# Side-chain choices in a minibinder for ribonuclease P protein

The target is the protein component of bacterial ribonuclease P.

Target sequence: MNFREDYGLPKNQRLLKVAEFNAVYSRGIAYHHRFFVLFVLEVAPLAKAAPLSPVDSTVRRVGIVAGKKVGGAVKRNRAKRLLREAYRLNKNKLIQGLDIVLVAKRNLPDLTFHEVEKNLLYIFKKANILKKEAAPLS

Starting minibinder sequence: NDEEEFEQGLEEMGPDDMEEIALLLAKGPSSNPEEKEAYAKLSGLSLEEKLRAARRYYRQYKKQGDKKKAKLWIMVGLYLERKINEAAAQ

Predicted complex (target, then binder):
Amino acid sequence: MNFREDYGLPKNQRLLKVAEFNAVYSRGIAYHHRFFVLFVLEVAPLAKAAPLSPVDSTVRRVGIVAGKKVGGAVKRNRAKRLLREAYRLNKNKLIQGLDIVLVAKRNLPDLTFHEVEKNLLYIFKKANILKKEAAPLS
Amino acid sequence: NDEEEFEQGLEEMGPDDMEEIALLLAKGPSSNPEEKEAYAKLSGLSLEEKLRAARRYYRQYKKQGDKKKAKLWIMVGLYLERKINEAAAQ
Repeated sequence: MNFREDYGLPKNQRLLKVAEFNAVYSRGIAYHHRFFVLFVLEVAPLAKAAPLSPVDSTVRRVGIVAGKKVGGAVKRNRAKRLLREAYRLNKNKLIQGLDIVLVAKRNLPDLTFHEVEKNLLYIFKKANILKKEAAPLS
Repeated sequence: NDEEEFEQGLEEMGPDDMEEIALLLAKGPSSNPEEKEAYAKLSGLSLEEKLRAARRYYRQYKKQGDKKKAKLWIMVGLYLERKINEAAAQ
């Protein structure tokens, strides 16, 4: 067991089936950005089955899409890597209960990682899915 | 039936198709002539009737082997599901 798996993207934190992507597309809110589109679906809490496992914190899932409009395989792979890394390093800033799809646009592979991260955080703020600042009192 | 066959068709889609769907859903069907023409065929129907018709068009074109039009009607169907969900949230 490694204690830093919070930075990984295990299967339970990824949208894997097309039906999961389509649920986000059909019921989620779309946020346009110059370099990508963000879809956000706030999902209900997991079923009321008693949480026997402390790993219920995996209520965030992400799908990352880069098609031929991004470019060839090298550009598509770079776009996916940039979005995946920016998401992985910032996912703990998000509220829970989210299914998210990030769709790369044509010019995304031209950006540096820091530019992608900055723009991703900006759109997360616009979508109002960032955790609030800690309350001043406990 | 039409809904089950429609969902199976969705599972056959690749990254290029999903990219195109996402762009359609963000902008609407007026973004290209084929989408606009397809949506116009549904004029006068309620959103739910439009969705059922889109699923029937998908099956028709899939049976004919017209993969391009079958994919078009999948995209229209997803757009309509989105509109129905938006209307229900009002």

All structures and binding effects described here are computed predictions, and none has been measured.

## Helix 2 and the surface around target Tyr25

Round 1 makes three substitutions in the binder: Met13→Glu, Ala22→Gly and Lys27→Thr. Ala22, in helix 2, rests against target Tyr25, Phe39 and Val103, while loop residue Met13 grazes target Val18 and Lys27 grazes target His32. The variant ranks worse than the starting design, which remains the template, the best design so far and the basis for the next round. No reliable binding pose emerges. Glycine may weaken the helix and leave a nonpolar patch uncovered, though any of the substitutions could contribute.

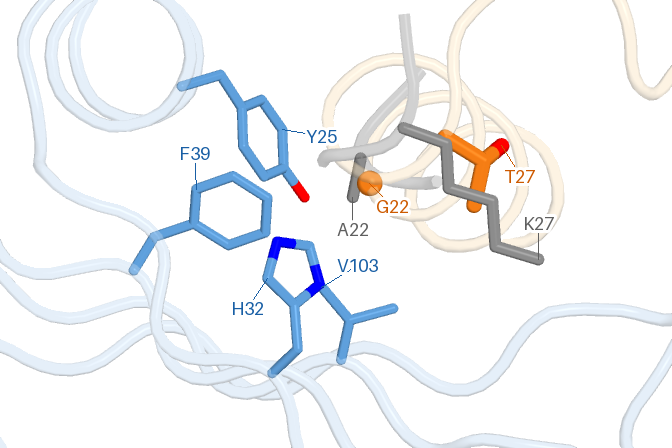
Binder Ala22→Gly and Lys27→Thr, with old side chains in gray, new ones in orange, and target Tyr25, His32, Phe39 and Val103 in blue. Dashes in these pictures mark polar contacts in a single prediction; the description keeps to bonds found in a majority of the models.

Round 2 combines Asp16→Tyr and Leu25→Tyr. Binder Asp16 lies against target Lys68 and hydrogen-bonds to its backbone, and binder Leu25 meets target Tyr25 and Phe39. This pair underperforms the template in silico. The variant cannot be placed with confidence, perhaps because a bulky ring fits poorly at one or both sites.

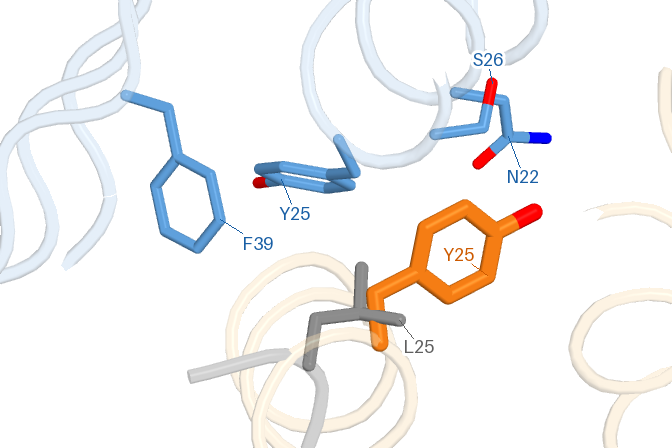
Binder Leu25→Tyr with target Asn22, Tyr25, Ser26 and Phe39.

Round 3 tries Asp16→Asn, at the same contact with target Lys68, and Ile21→Val, where the binder brushes target Tyr25. The result ranks worse, with no dependable pose. Losing a negative charge beside a lysine is a plausible cost, as is valine's low helix propensity.

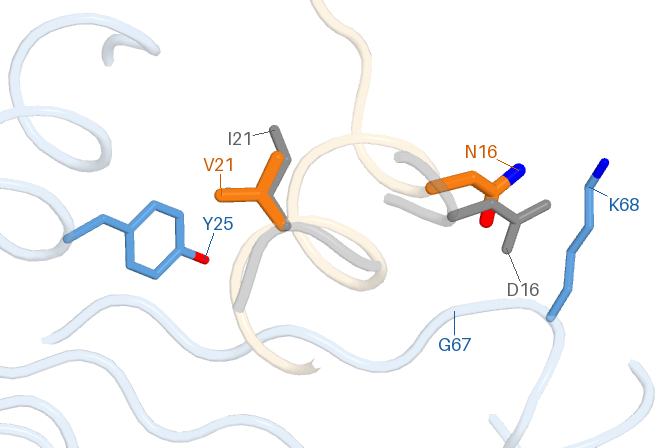
Binder Asp16→Asn and Ile21→Val with target Tyr25, Gly67 and Lys68.

Round 4 introduces Pro15→Glu in helix 2 and Leu78→Met in helix 5. Pro15 makes only glancing contact with target Val65, as Leu78 does with target Asn22 and Ser26. The variant ranks far better and becomes the template. Glu15 lies against target Val65 and Ala66, hydrogen-bonds to the latter's backbone and forms a salt bridge with target Lys80. Met78 settles against target Asn22 and Tyr25. Both charge pairing and closer packing could raise the predicted affinity, and this round cannot separate them.

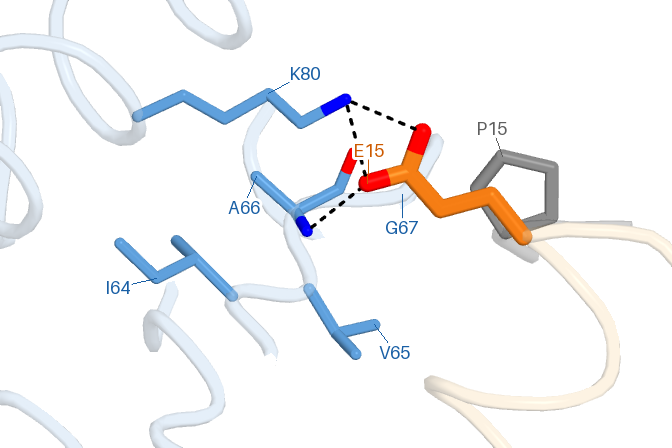
Binder Pro15→Glu with target Ile64, Val65, Ala66, Gly67 and Lys80.

Round 5 makes Glu11→Trp, Ala22→Pro and Glu81→Gln. The two glutamates skim target Val18 and Ser26, respectively, while Ala22 occupies the patch beside target Tyr25. The combination underperforms by a wide margin and yields no trustworthy pose. Proline is the natural suspect, since it lacks the amide hydrogen needed within a helix.

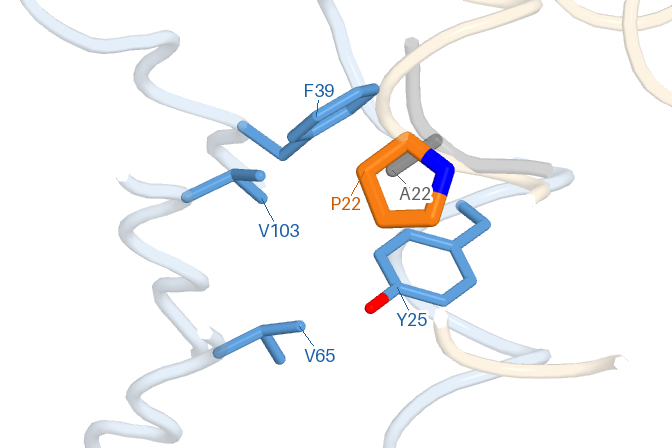
Binder Ala22→Pro with target Tyr25, Phe39, Val65 and Val103.

## The target's Ala66 to Lys69 segment and its surroundings

Round 6 combines Glu15→Pro, Glu19→Ala and Pro33→Glu. Binder Glu15 holds target Val65, Ala66 and Lys80, Glu19 hydrogen-bonds to the target backbone from Gly67 to Lys69, and Pro33 has no stable partner. The variant ranks worse. Neither Pro15 nor Glu33 engages the target steadily, Ala19 touches only target Val65, and binder Asp16 loses its hydrogen bond to target Lys68. Removing both carboxylates probably leaves this target segment poorly anchored.

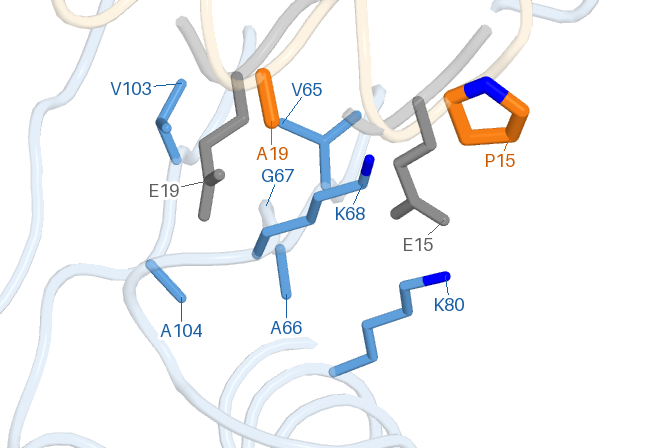
Binder Glu19→Ala and Glu15→Pro with target Val65 to Lys68, Lys80, Val103 and Ala104.

Round 7 tests Lys36→Glu in helix 3, where the lysine has no lasting target contact. The ranking is essentially unchanged, and the template keeps Lys36. Glutamate finds no partner either, which likely explains why the charge reversal matters so little.

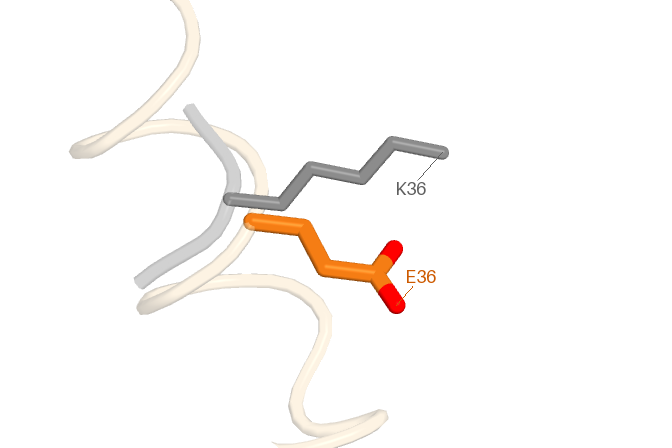
Binder Lys36→Glu, with no target residue near enough to draw.

Round 8 pairs Glu11→Gln, at the fringe near target Val18, with Ala22→Ile, against target Tyr25, Phe39 and Val103. It ranks far worse, and its pose is uncertain. Isoleucine branches close to the backbone, a shape that may be awkward where the helix meets this patch.

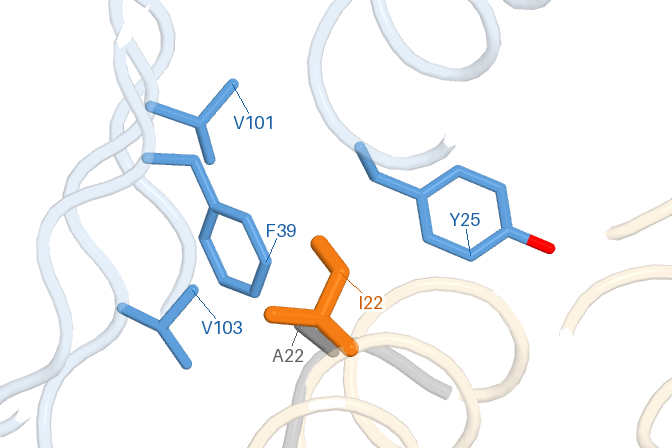
Binder Ala22→Ile with target Tyr25, Phe39, Val101 and Val103.

In round 9, Glu20→Asp shortens a binder side chain that only just reaches target Lys69. The variant outperforms the template in silico and replaces it. Asp20 forms a salt bridge with that lysine. Because the charge is unchanged, the gain probably comes from better placement of the carboxylate.

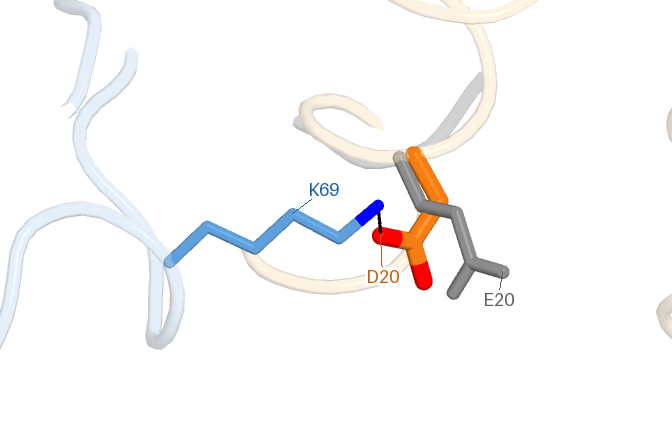
Binder Glu20→Asp with target Lys69.

Round 10 makes Asp16→Glu, Ile21→Tyr and Lys27→Leu. In this template, Asp16 has both a salt bridge and a backbone hydrogen bond with target Lys68, Ile21 leans on target Tyr25, and Lys27 grazes target His32. The variant ranks far worse. Without a credible pose, contacts cannot show which substitution is responsible.

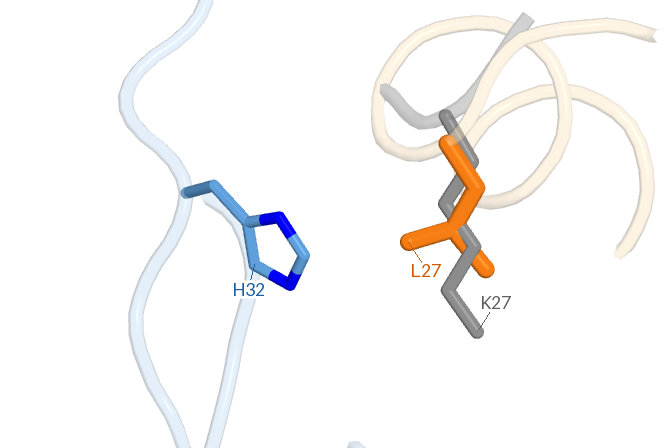
Binder Lys27→Leu near target His32, with the variant superimposed on the template's pose.

Round 11 combines Glu19→Ala, Ala22→Leu and Leu24→Asp. Glu19 bonds to the target backbone from Gly67 to Lys69, Ala22 sits on the nonpolar patch, and Leu24 has no regular contact. This variant ranks better, and all three substitutions enter the template.

Ala19 now nestles against target Val65 and Ala66, Leu22 covers target Tyr25 and Val103, and Asp24 brushes target Lys69. Binder Glu15 and Asp16 lose their hydrogen bonds to the target backbone, but Asp16 gains a salt bridge with target Arg76, and Asp20 gains a bond to the backbone of target Lys68. Asp20 thus seems to inherit Glu19's role, which may explain the contrast with round 6, where Ala19 appears without it. Leucine, branching farther out, may also fit where isoleucine does not, although the two are tested in different backgrounds.

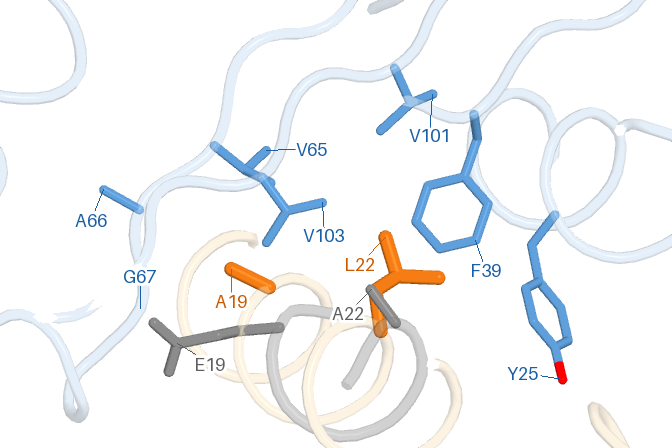
Binder Glu19→Ala and Ala22→Leu with target Tyr25, Phe39, Val65 to Gly67, Val101 and Val103.

Round 12 tests Asp20→Arg alone. The aspartate lies against target Gly67 and Lys68 and hydrogen-bonds to the backbone of target Lys68 and Lys69. The variant underperforms in silico. Arg20 makes no stable contact, and binder Asp16 loses its salt bridge. A long cation is probably a poor match for backbone amides flanked by lysine side chains.

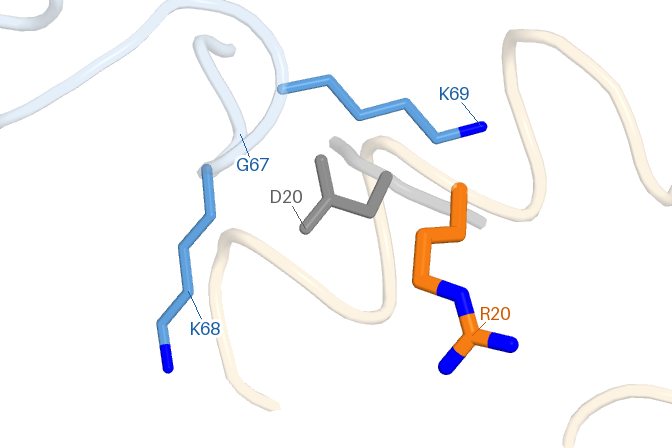
Binder Asp20→Arg with target Gly67, Lys68 and Lys69.

Round 13 makes Asp2→Glu, Asp16→Glu and Leu22→Gly. Asp2 has no steady partner, Asp16 pairs with target Arg76, and Leu22 contacts target Tyr25 and Val103. Together they rank worse than the template. Glu16 keeps the salt bridge, but Gly22 scarcely reaches the patch and binder Asp20 loses its hold on target Gly67 and Lys68. Lost nonpolar packing, a shift caused by the longer acid, or both could be responsible.

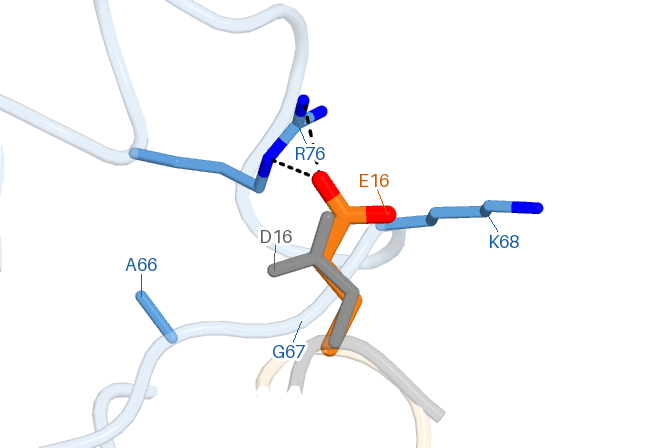
Binder Asp16→Glu with target Ala66, Gly67, Lys68 and Arg76.

## Helices 2 and 5 across the interface

Round 14 combines Asp20→Tyr, Met78→Leu and Asn85→Met. Asp20 bonds to the backbone of target Lys68 and Lys69, Met78 meets target Asn22 and Tyr25, and Asn85 bonds to the backbone of target Ser26. The variant underperforms heavily, with no reliable pose. Replacing hydrogen-bonding groups on both helices may loosen two parts of the interface at once.

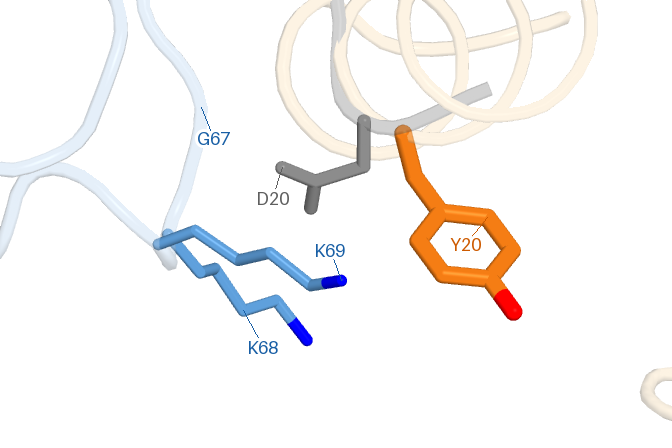
Binder Asp20→Tyr with target Gly67, Lys68 and Lys69.

Round 15 introduces Ala19→Ser and Leu23→Phe. The alanine contacts target Val65 and Ala66, and the leucine contacts target Val103 and Lys105. The variant ranks about level with the template and is not carried forward. Phe23 reaches target Lys69, Val70 and Lys105, while Ser19 makes only faint contacts and binder Asp16 loses its salt bridge. Gains and losses appear to cancel.

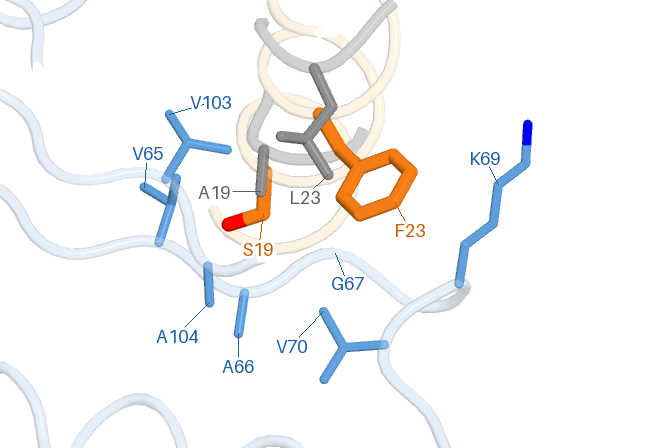
Binder Leu23→Phe and Ala19→Ser with target Val65 to Gly67, Lys69, Val70, Val103 and Ala104.

Round 16 tests Arg82→His in helix 5. The arginine lies over target Tyr25 and Ser26 and hydrogen-bonds to the backbone of target Tyr25 and Gly28. The ranking hardly moves, so Arg82 stays. Histidine covers the same residues and bonds to the backbone of target Tyr25 and Ser26, suggesting that either donor can serve here.

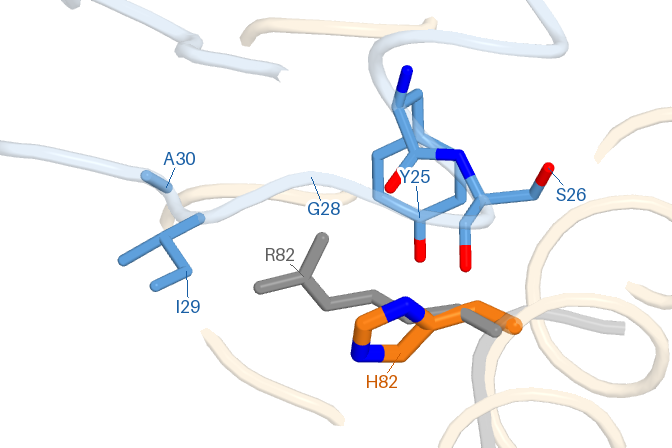
Binder Arg82→His with target Tyr25, Ser26, Gly28, Ile29 and Ala30.

Round 17 makes Leu25→Ala, where the binder's leucine presses against target Tyr25. The variant ranks far worse. Alanine still touches the tyrosine, binder Met78 loses contact with target Asn22, and other contacts form elsewhere. These shifts do not readily explain so large a drop, but leucine may bury nonpolar surface that a methyl group cannot.

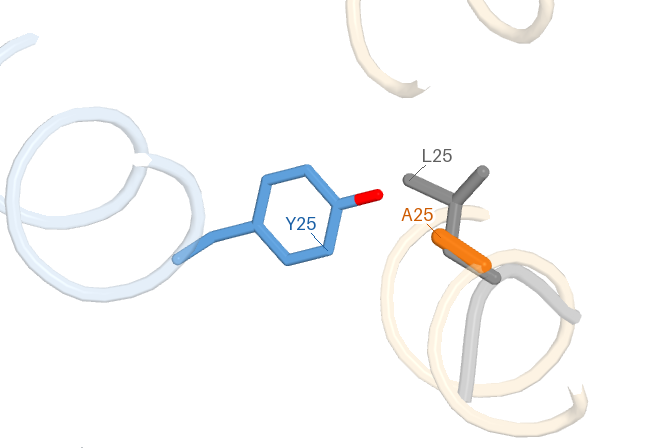
Binder Leu25→Ala with target Tyr25.

## The interface as a whole

The best design is the template from round 11, carrying Pro15→Glu, Glu19→Ala, Glu20→Asp, Ala22→Leu, Leu24→Asp and Leu78→Met. It ranks far better than the starting design, and its interface is predicted with confidence.

Final sequence: NDEEEFEQGLEEMGEDDMADILLDLAKGPSSNPEEKEAYAKLSGLSLEEKLRAARRYYRQYKKQGDKKKAKLWIMVGMYLERKINEAAAQ

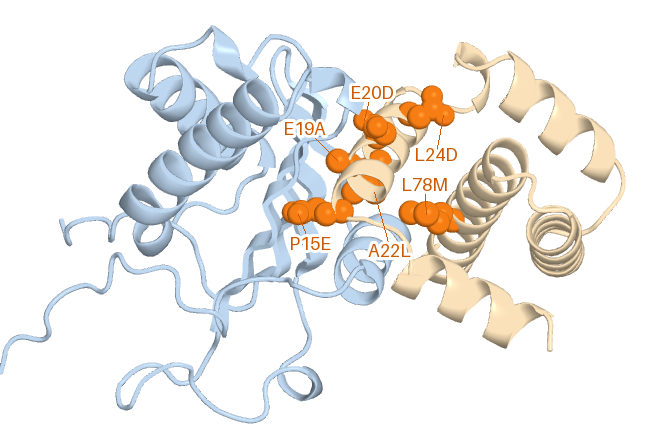
The whole final complex, with the target in pale blue, the binder in pale orange and side chains that differ from the start as orange spheres.

The predictions favor acidic side chains facing the target's basic region: binder Glu15 at target Lys80, Asp16 at target Arg76, and Asp20 at the backbone of target Lys68 and Lys69, with a small residue at position 19 alongside. The evidence is cleanest at position 20, where aspartate outranks both glutamate and arginine in single substitutions.

Around target Tyr25 and Val103, they favor nonpolar packing from binder Leu22, Leu25 and Met78, of which only Leu25 is tested alone. Helix 5 adds hydrogen bonds to the target backbone through Asn85 and either arginine or histidine at position 82.

The predictions argue against arginine at binder position 20 and alanine at 25. Less certainly, because these substitutions come in groups, they also disfavor glycine, proline or isoleucine at 22, tyrosine at 20 or 25, and replacing Asp16.